Antibody Fv design against the copper chaperone CopZ

The target is CopZ from Globicatella, a small copper chaperone, and the sequence used may be just one domain of the protein.

Target sequence: MKKEFAIEGMGCQHCVHSIEKALTELAGVHHVDVSLEKNNAVIEYDESLLTEKDLQATVDEAGYDLIV

Starting Fv: VH: QVQLVQSGAEVAKPGTSVKLSCKASGYDFTSNRIQWVKQRPGQGLEWIGTIYKNSGRTGYAQKFQGKATLTADKSSKTVYMHLSSLASEDSAVYYCARKDLTGGQSKVYWGQGTSVTVSS VL: DIVMTQSHLSMSTSLGDPVSITCKASQDVSNALAWYQQKPGQSPRRLIYSASIRNIGVPDRFTGSGAGTDFTFTISSVQAEDLAVYYCQQYFPGSYTFGGGTKLEIK

The two are predicted to dock like this:
């Protein structure tokens, strides 16, 4: 599944890298594109393994807010 | 509709401690972070700290390190703030706040506040 | 901790006039800035987040602008119900500090 999510609290390129790294390390995530300019993430993931709440929890632990 | 319900008013003597609670009513949502905020009578808002409900990880404003301790009980959906070594400057209203990030929106919910009065 | 400074403790204005409230951060917080309204006896209400995005249900007379260290909150046409204290808050990861507040008084 491929879905776009808004991200609140993202303010720099280091923020982008931290979010991308955290999501990419999550089993079941196939592709992540985080955009500072758009304040969003486009995430391709296996919905049989992961829920949106799992994605949100991962981004939350990195210190940012994924809006689902 | 989600509400954050905080524990009742506290009156305490200097040098003692109190433990305040904040519980989500309704559906469990959303951001794992719960913020705690202090407001003395007629004064501004002060951020105390944040707790990550699921992991128990915490962060505190420098002013409140050693004063406030945040804990969470995941089974009861309740977070707690312990205030130690109470003094007159600790007399305030204490709020908890939490984000709901569902439905494609960012919303913030605040508890009703808990009044703490420290009197000798 | 990041210090947020609102230089005016209070501001006085007339109904229908514009008003702007400023907030300065001690370091770059990018767009991780919110504006809160607090009316007497009430919990705070967030009006603006990400420096310029209005929360749902917030009238469009409320706007926010800025990035980095300098931020502005504007009410384009002040109404009687806007009597409140206004706070900025930064939420750059690591801390979530508030400005000292600006009380809006209506003549």
């Amino acid at each position: 599944m491929k879905k776009e999510f808004a991200i609140e609290g993202m303010g720099c390129q280091h923020c982008v890298h931290s979010i991308e790294k955290a999501l990419t390390e999550l089993a079941g995530v196939h592709h992540v594109d985080v955009s500072l300019e758009k304040n969003n993430a486009v995430i391709e993931y296996d919905e049989s393994l992961l829920t949106e709440k799992d994605l949100q929890a991962t981004v939350d632990e990195a210190g940012y807010d994924l809006i689902v | 509709q989600v509400q954050l319900v905080q524990s009742g008013a506290e009156v305490a003597k200097p040098g003692t401690s109190v433990k305040l609670s904040c519980k989500a009513s309704g559906y469990d949502f959303t951001s794992n972070r719960i913020q705690w905020v202090k407001q003395r009578p007629g004064q501004g808002l002060e951020w105390i700290g944040t707790i990550y409900k699921n992991s128990g990880r915490t962060g505190y404003a420098q002013k409140f390190q050693g004063k406030a301790t945040l804990t969470a009980d995941k089974s009861s959906k309740t977070v707690y703030m312990h205030l130690s070594s109470l003094a007159s400057e600790d007399s305030a209203v204490y709020y908890c706040a939490r984000k709901d990030l569902t439905g494609g929106q960012s919303k913030v919910y605040w508890g009703q506040g808990t009044s703490v009065t420290v009197s000798s | 901790d990041i210090v947020m400074t609102q230089s005016h403790l209070s501001m006085s204005t007339s109904l229908g006039d514009p008003v702007s409230i400023t907030c300065k951060a001690s370091q770059d917080v990018s767009n991780a800035l919110a504006w809160y309204q607090q009316k007497p006896g009430q919990s705070p209400r967030r009006l603006i987040y990400s420096a310029s995005i209005r929360n749902i249900g917030v009238p469009d007379r409320f706007t926010g602008s800025g990035a980095g260290t300098d931020f502005t909150f504007t009410i384009s046409s002040v109404q009687a119900e806007d009597l409140a204290v206004y706070y900025c808050q930064q939420y750059f990861p690591g801390s979530y500090t508030f400005g000292g507040g600006t009380k809006l008084e209506i003549k």

The site spans two stretches of CopZ. One runs from Glu8 into the Gly9, Met10 and Gly11 loop, with Cys15 and Asn39 nearby. The other runs from helical Gln56, Asp60 and Glu61 through Gly63 and Tyr64 to the strand carrying Asp65 and Ile67, ending at Val68.

Binder residues are always marked heavy or light, and unmarked residues belong to CopZ. Numbering is sequential along each chain and follows no antibody scheme. All structures and outcomes here are computed, and none has been confirmed by experiment. Each design is built on and compared with the best so far, called the reference. Initially that is the starting Fv, which cannot be placed reliably on CopZ.

Design 1, heavy F29Y + R33Y, scores below the reference. Both edits put tyrosine into CDR-H1, one adding a hydroxyl and the other replacing a positive charge. Neither version has a trustworthy pose, so contacts cannot explain the drop.

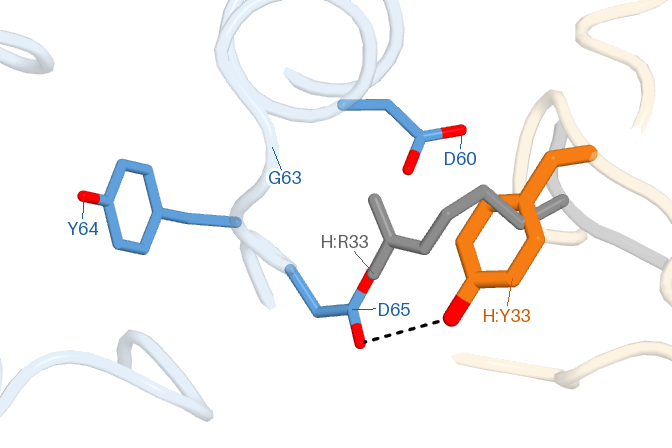
Heavy R33Y near Asp60, Gly63, Tyr64 and Asp65, with the old side chain gray, the new one orange and target residues blue. In every panel, a dashed line is a polar contact in that particular model; the discussion ignores those that don't recur across predictions.

Design 2, light G94D, is predicted to boost binding greatly and becomes the reference. The Fv now has a defined pose, yet light Asp94 makes no consistent contact with CopZ. Replacing a flexible glycine may restrict CDR-L3 to a useful shape, but that is an inference.

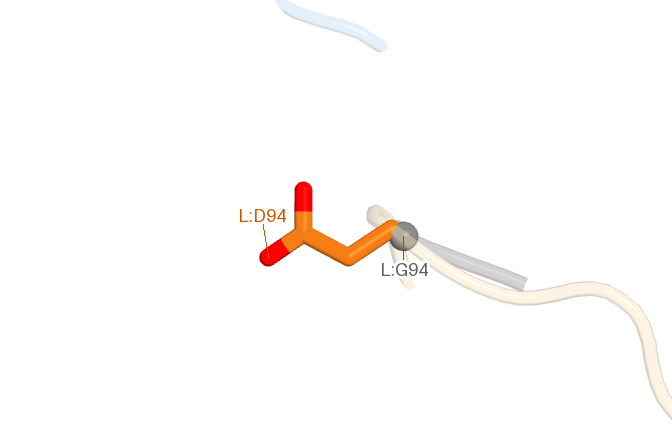
Light G94D, with no target residue close enough to draw.

With design 3, heavy D28Y + F29D, the modelled interaction gets much weaker. In the reference, heavy Asp28 forms a salt bridge with Lys53, while heavy Phe29 has no regular partner on the target. The variant has no reliable pose. Losing the charge pair could matter, as could putting a charge where an aromatic ring usually supports CDR-H1 from within.

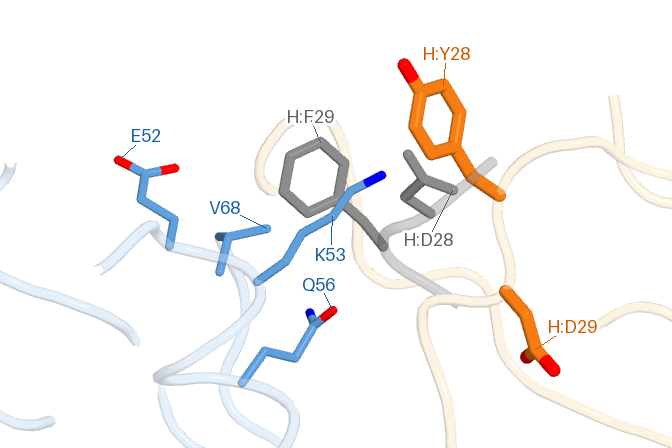
Heavy D28Y + F29D, shown with Glu52, Lys53, Gln56 and Val68.

Design 4, light I53K + F92I, is favored by the calculation, and both edits carry forward. Light Ile53 has no lasting contact, whereas light Lys53 forms a salt bridge with Glu8. Light Phe92 rests against Gly11 and Cys15, and the smaller isoleucine keeps only Gly11. Nearby, light Ser50 gains a hydrogen bond to Glu8 and light Pro93 meets Gly63. Heavy Lys99 gives up Glu8, and heavy Leu101 loses Gln56 and Val68. Lysine suits an acidic neighbour, but the gain cannot be assigned to either edit alone.

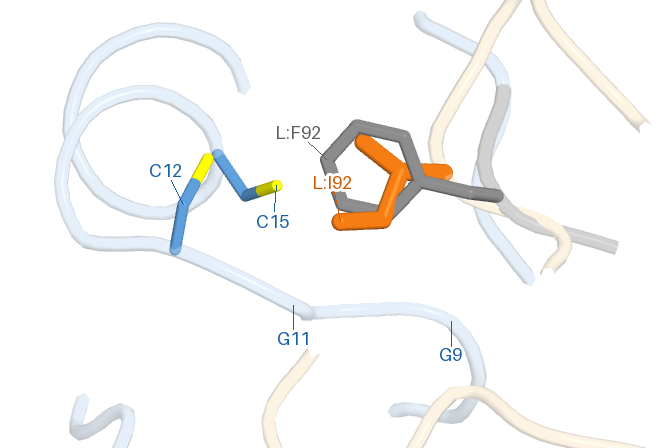
Light F92I beside Gly9, Gly11, Cys12 and Cys15.

Design 5, heavy R33N + light N31T, scores far below the reference. Heavy Arg33 forms salt bridges with Asp60 and Asp65, hydrogen bonds to the backbone of Asp60, Gly63 and Tyr64, and lies against Gly63 and Tyr64. Light Asn31 only grazes Met10 and Asn39. The variant cannot be placed with confidence. The missing arginine is the likelier cause, although this pair does not isolate it.

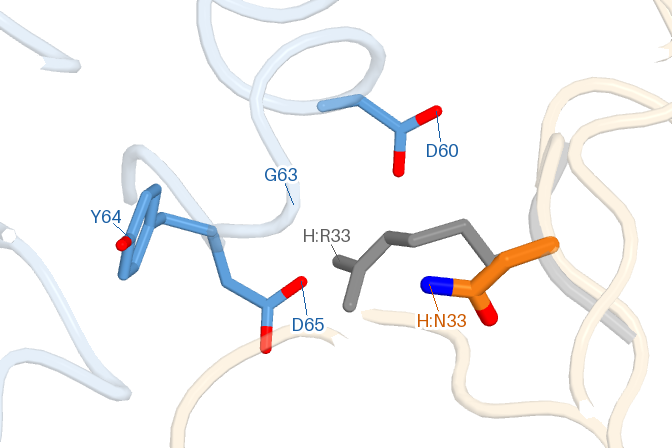
Heavy R33N laid onto the earlier design's pose, with Asp60, Gly63, Tyr64 and Asp65.

Design 6, heavy S55G + light I92T, is predicted to diminish binding. Glycine removes the hydrogen bond from heavy Ser55 to Glu61, and heavy Arg57 loses its salt bridge to the same glutamate. Light Thr92 merely brushes Gly9 and Gly11, where isoleucine sits against Gly11. Heavy Lys99 regains Glu8 and heavy Leu101 regains Val68, apparently without making up the difference.

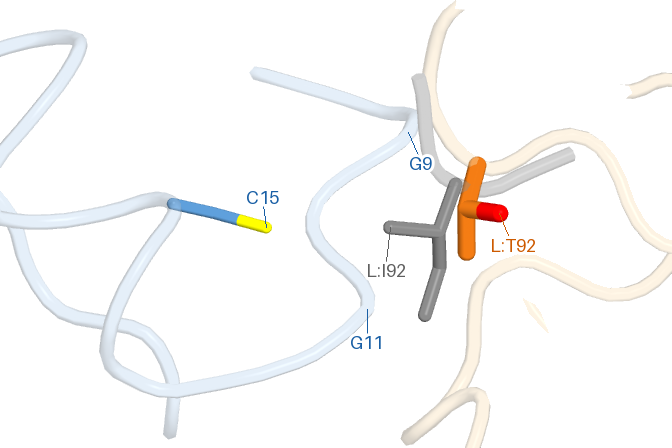
Light I92T next to Gly9, Gly11 and Cys15.

Design 7, light S50Y, is disfavored by the calculation. Light Ser50 hydrogen bonds to Glu8, while the tyrosine lies against Ile7 and Glu8 and bonds to their backbone. Glu8 also switches its salt bridge from light Lys53 to heavy Lys99. The ring may disturb a polar arrangement that suits serine, so added contact need not mean a better fit.

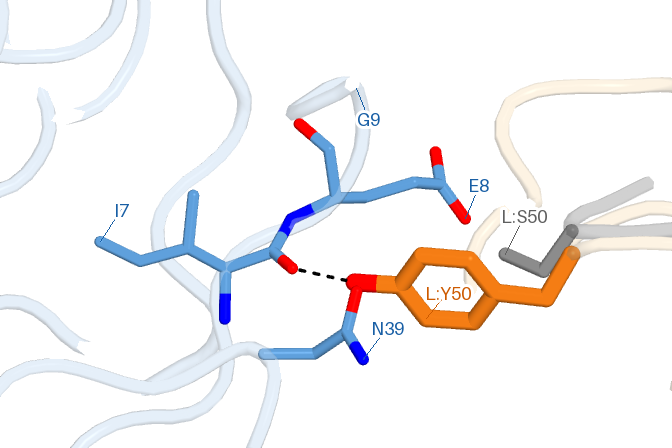
Light S50Y with Ile7, Glu8, Gly9 and Asn39.

Design 8, light V29I + K53T, scores about level with the reference and is not kept. Either side chain at light position 29 just skims Met10 and Gly11. Light Thr53 loses the salt bridge to Glu8, which suggests that this bridge is dispensable, unless the isoleucine offsets its loss.

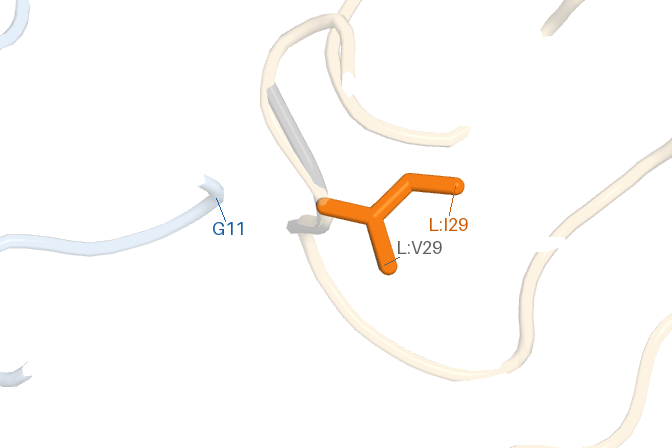
Light V29I near Gly11.

Design 9, heavy N32R + light Y91L, leaves the modelled interaction essentially unchanged, so the reference stays. Heavy Asn32 bonds through its backbone to Asp60, while the arginine bonds to Gln56. Light Tyr91 rests on Gly9, and leucine makes only glancing contact with Glu8 and Gly9. Heavy Ser31 loses Asp60 as heavy Arg33 and heavy Tyr52 settle against it, so gains and losses may cancel.

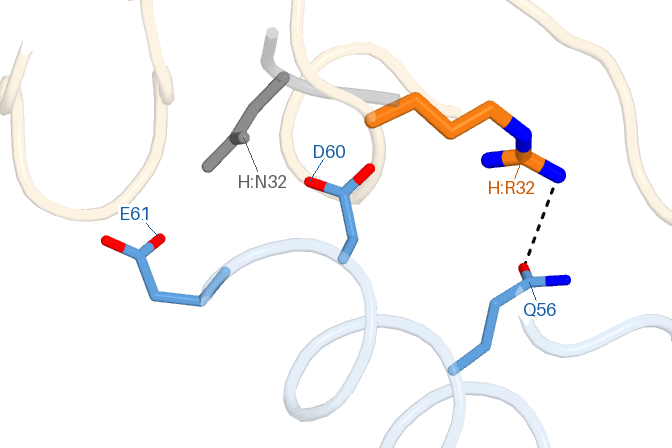
Heavy N32R beside Gln56, Asp60 and Glu61.

Design 10, heavy K99R + light I92N, makes no clear difference to predicted binding and is set aside. Arginine preserves the salt bridge from heavy Lys99 to Asp65, and light Asn92 lies against Gly11 as isoleucine does. Light position 92 therefore does not seem to require a hydrophobic side chain.

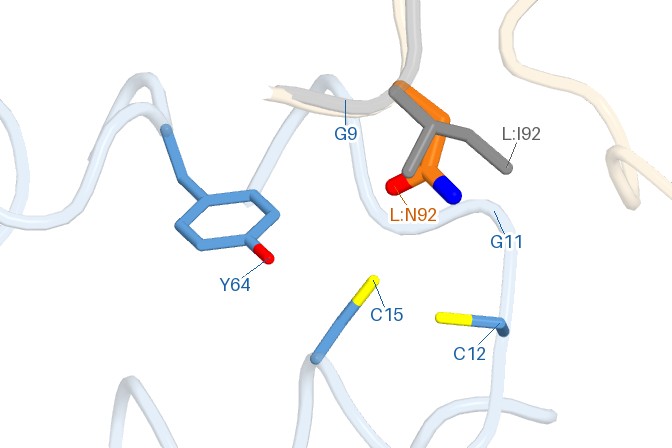
Light I92N among Gly9, Gly11, Cys12, Cys15 and Tyr64.

Design 11, heavy R33H, is strongly disfavored by the calculation. Histidine hydrogen bonds to Asp60 and Asp65 and touches Asp60, but the arginine's salt bridges and bonds to the target backbone are gone. New backbone bonds from heavy Leu101 and heavy Gly104 to Val68 do not rescue it. Being shorter and mostly neutral, histidine probably lacks the reach and charge that suit this acidic patch.

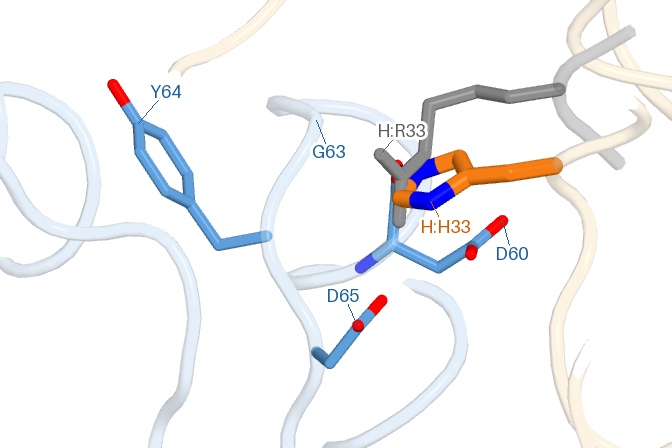
Heavy R33H facing Asp60, Gly63, Tyr64 and Asp65.

Design 12, heavy N32H + light A32P, roughly ties with the reference, which stands. Heavy His32 bonds to and rests against Gln56, replacing the backbone bond to Asp60. Light Pro32 extends alanine's contact with Gly9 to Met10 and Gly11. These additions may be balanced by lost hydrogen bonds, including heavy Ser31 to Asp60 and light Ser50 to Glu8.

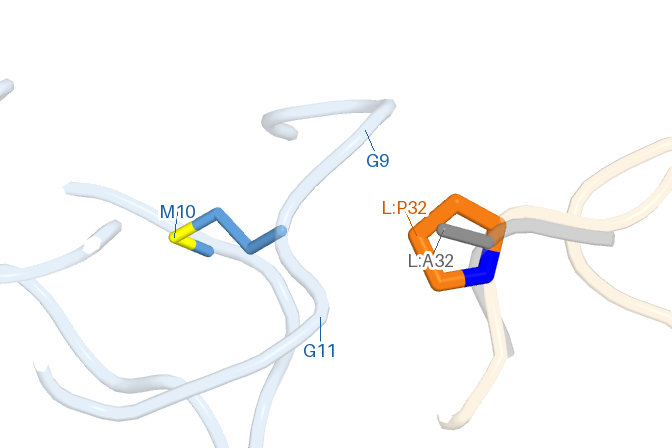
Light A32P alongside Gly9, Met10 and Gly11.

In design 13, heavy R33N, the modelled interaction becomes far weaker. Without the arginine's network around Asp60 and Asp65, no dependable pose remains. This edit alone is enough to produce the kind of collapse seen in design 5, presumably because a short, neutral amide cannot replace the charged guanidinium group.

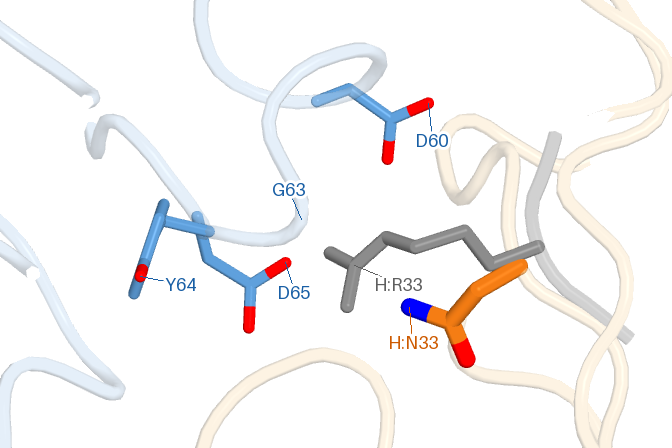
Heavy R33N superimposed on the earlier design's pose, near Asp60, Gly63, Tyr64 and Asp65.

Design 14, heavy S55R + light Y91T, is neither favored nor disfavored by the calculation and is dropped. Heavy Arg55 lies against Glu61 in place of serine's hydrogen bond, and heavy Arg57 loses its salt bridge there. Light Thr91 scarcely reaches Gly9, on which the tyrosine rests. New hydrogen bonds from heavy Asn32 to Asp60 and light Asn31 to Asn39 may compensate.

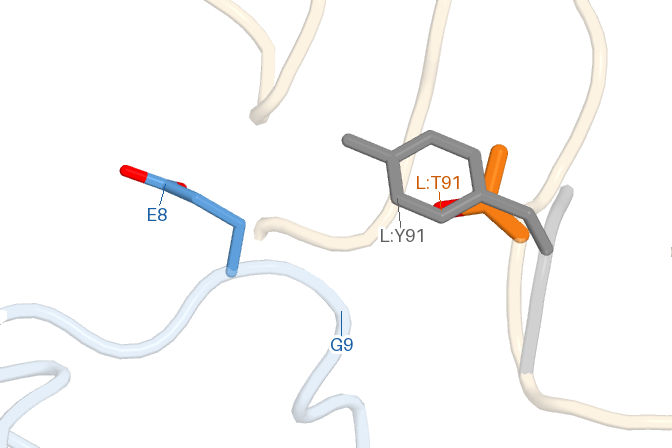
Light Y91T near Glu8 and Gly9.

Design 15, heavy L101N + light V29I, scores above the reference and replaces it. Heavy Leu101 simply leans on Asp65. Asparagine hydrogen bonds to that aspartate, sits against it and Ile67, and uses its own backbone to bond to Gln56 and the backbone of Val68. Heavy Thr102 and heavy Gly103 also engage Val68, and heavy Thr30 meets Gln56. Light Ile29 still only skims Met10 and Gly11. The contacts point to the polar amide as a better neighbour for Asp65, although it is never tested alone.

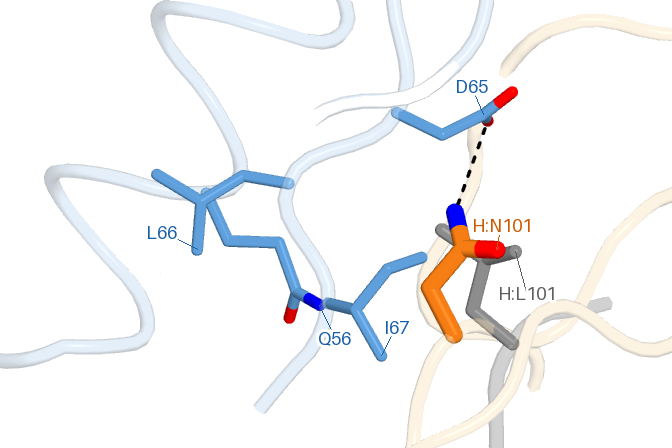
Heavy L101N with Gln56, Asp65, Leu66 and Ile67.

Design 16, heavy D28E + G103S, is predicted to diminish binding sharply. Neither acid at heavy position 28 holds a target contact in this setting, and heavy Ser103 keeps glycine's backbone bond to Val68. The contacts do not explain the loss. CDR-H3 may need glycine's backbone freedom, but either edit could be responsible.

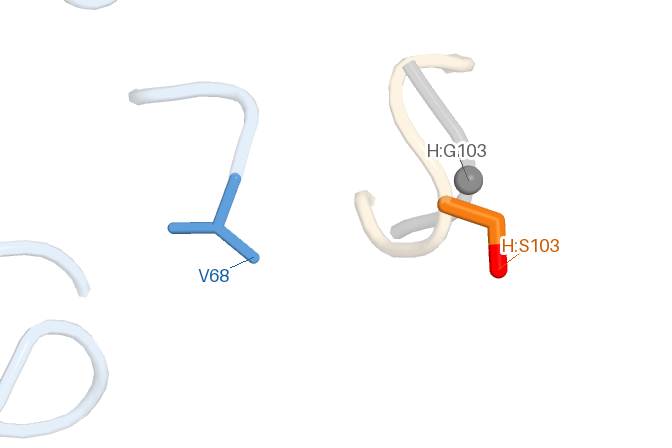
Heavy G103S next to Val68.

Design 17, heavy Y52E, scores far below the reference. Heavy Tyr52 lies across Glu61 and Gly63, whereas the variant adopts a different pose with the glutamate against Gly9. Losing the ring and bringing negative charge toward an acidic surface plausibly both contribute.

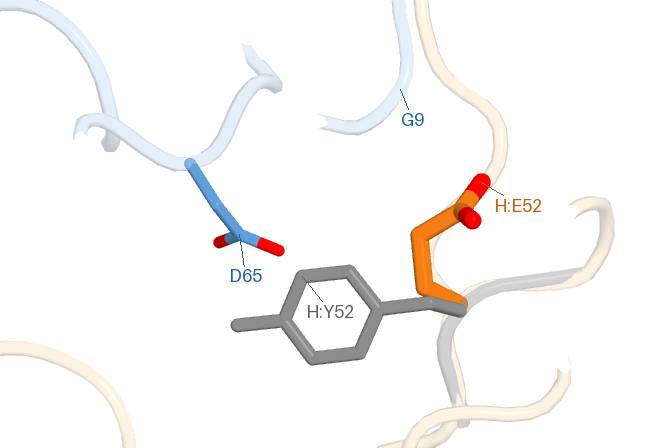
Heavy Y52E with Gly9 and Asp65, the old binder laid onto the new pose.

With design 18, heavy D28N + light I29L, the modelled interaction gets weaker. Heavy position 28 has no persistent contact before or after, and light Leu29 loses isoleucine's faint touch on Met10 and Gly11. So small a change leaves the result largely unexplained.

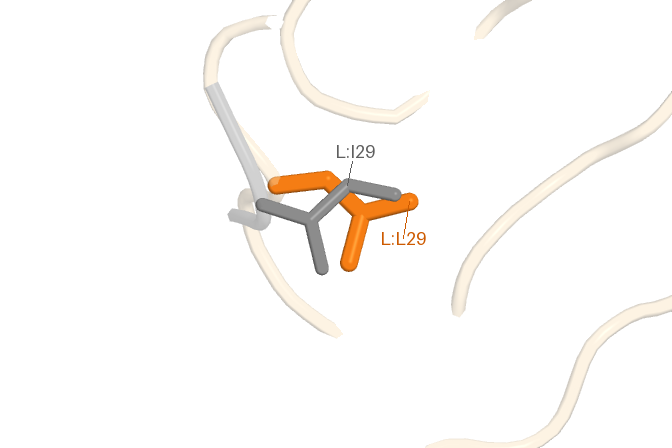
Light I29L, the old binder laid onto the new pose, with no target residue close enough to draw.

The best overall is design 15, which carries heavy L101N and light V29I + I53K + F92I + G94D. It scores far above the start and has a confidently predicted interface.

Final Fv: VH: QVQLVQSGAEVAKPGTSVKLSCKASGYDFTSNRIQWVKQRPGQGLEWIGTIYKNSGRTGYAQKFQGKATLTADKSSKTVYMHLSSLASEDSAVYYCARKDNTGGQSKVYWGQGTSVTVSS VL: DIVMTQSHLSMSTSLGDPVSITCKASQDISNALAWYQQKPGQSPRRLIYSASKRNIGVPDRFTGSGAGTDFTFTISSVQAEDLAVYYCQQYIPDSYTFGGGTKLEIK

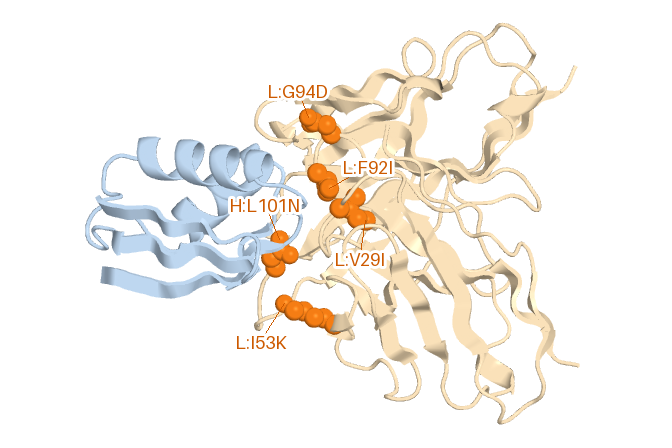
The whole final complex, with CopZ pale blue, the Fv pale orange and side chains that differ from the start as orange spheres.

Above all, the predictions favor arginine at heavy position 33, spanning Asp60 and Asp65 and bonding to the backbone between them. Around it they favor tyrosine at heavy 52 and a small polar residue, asparagine, at heavy 101, where a glycine-rich CDR-H3 pairs with the backbone of Val68. Either lysine or arginine at heavy 99 can partner Asp65. On the light chain, they prefer serine at position 50 beside Glu8 and aspartate over glycine at 94, probably for loop shape. Light 92 accepts isoleucine or asparagine against Gly11, while light 32, 53 and 91 and heavy 32 look tolerant, judging from paired edits.

The calculation disfavors a shorter, neutral residue at heavy 33, an acid at heavy 52 and a bulky ring at light 50. Paired edits also suggest caution with glycine at heavy 55, threonine at light 92, leucine at light 29 and changes at heavy 28, 29 and 103, even where the side chain hardly meets CopZ.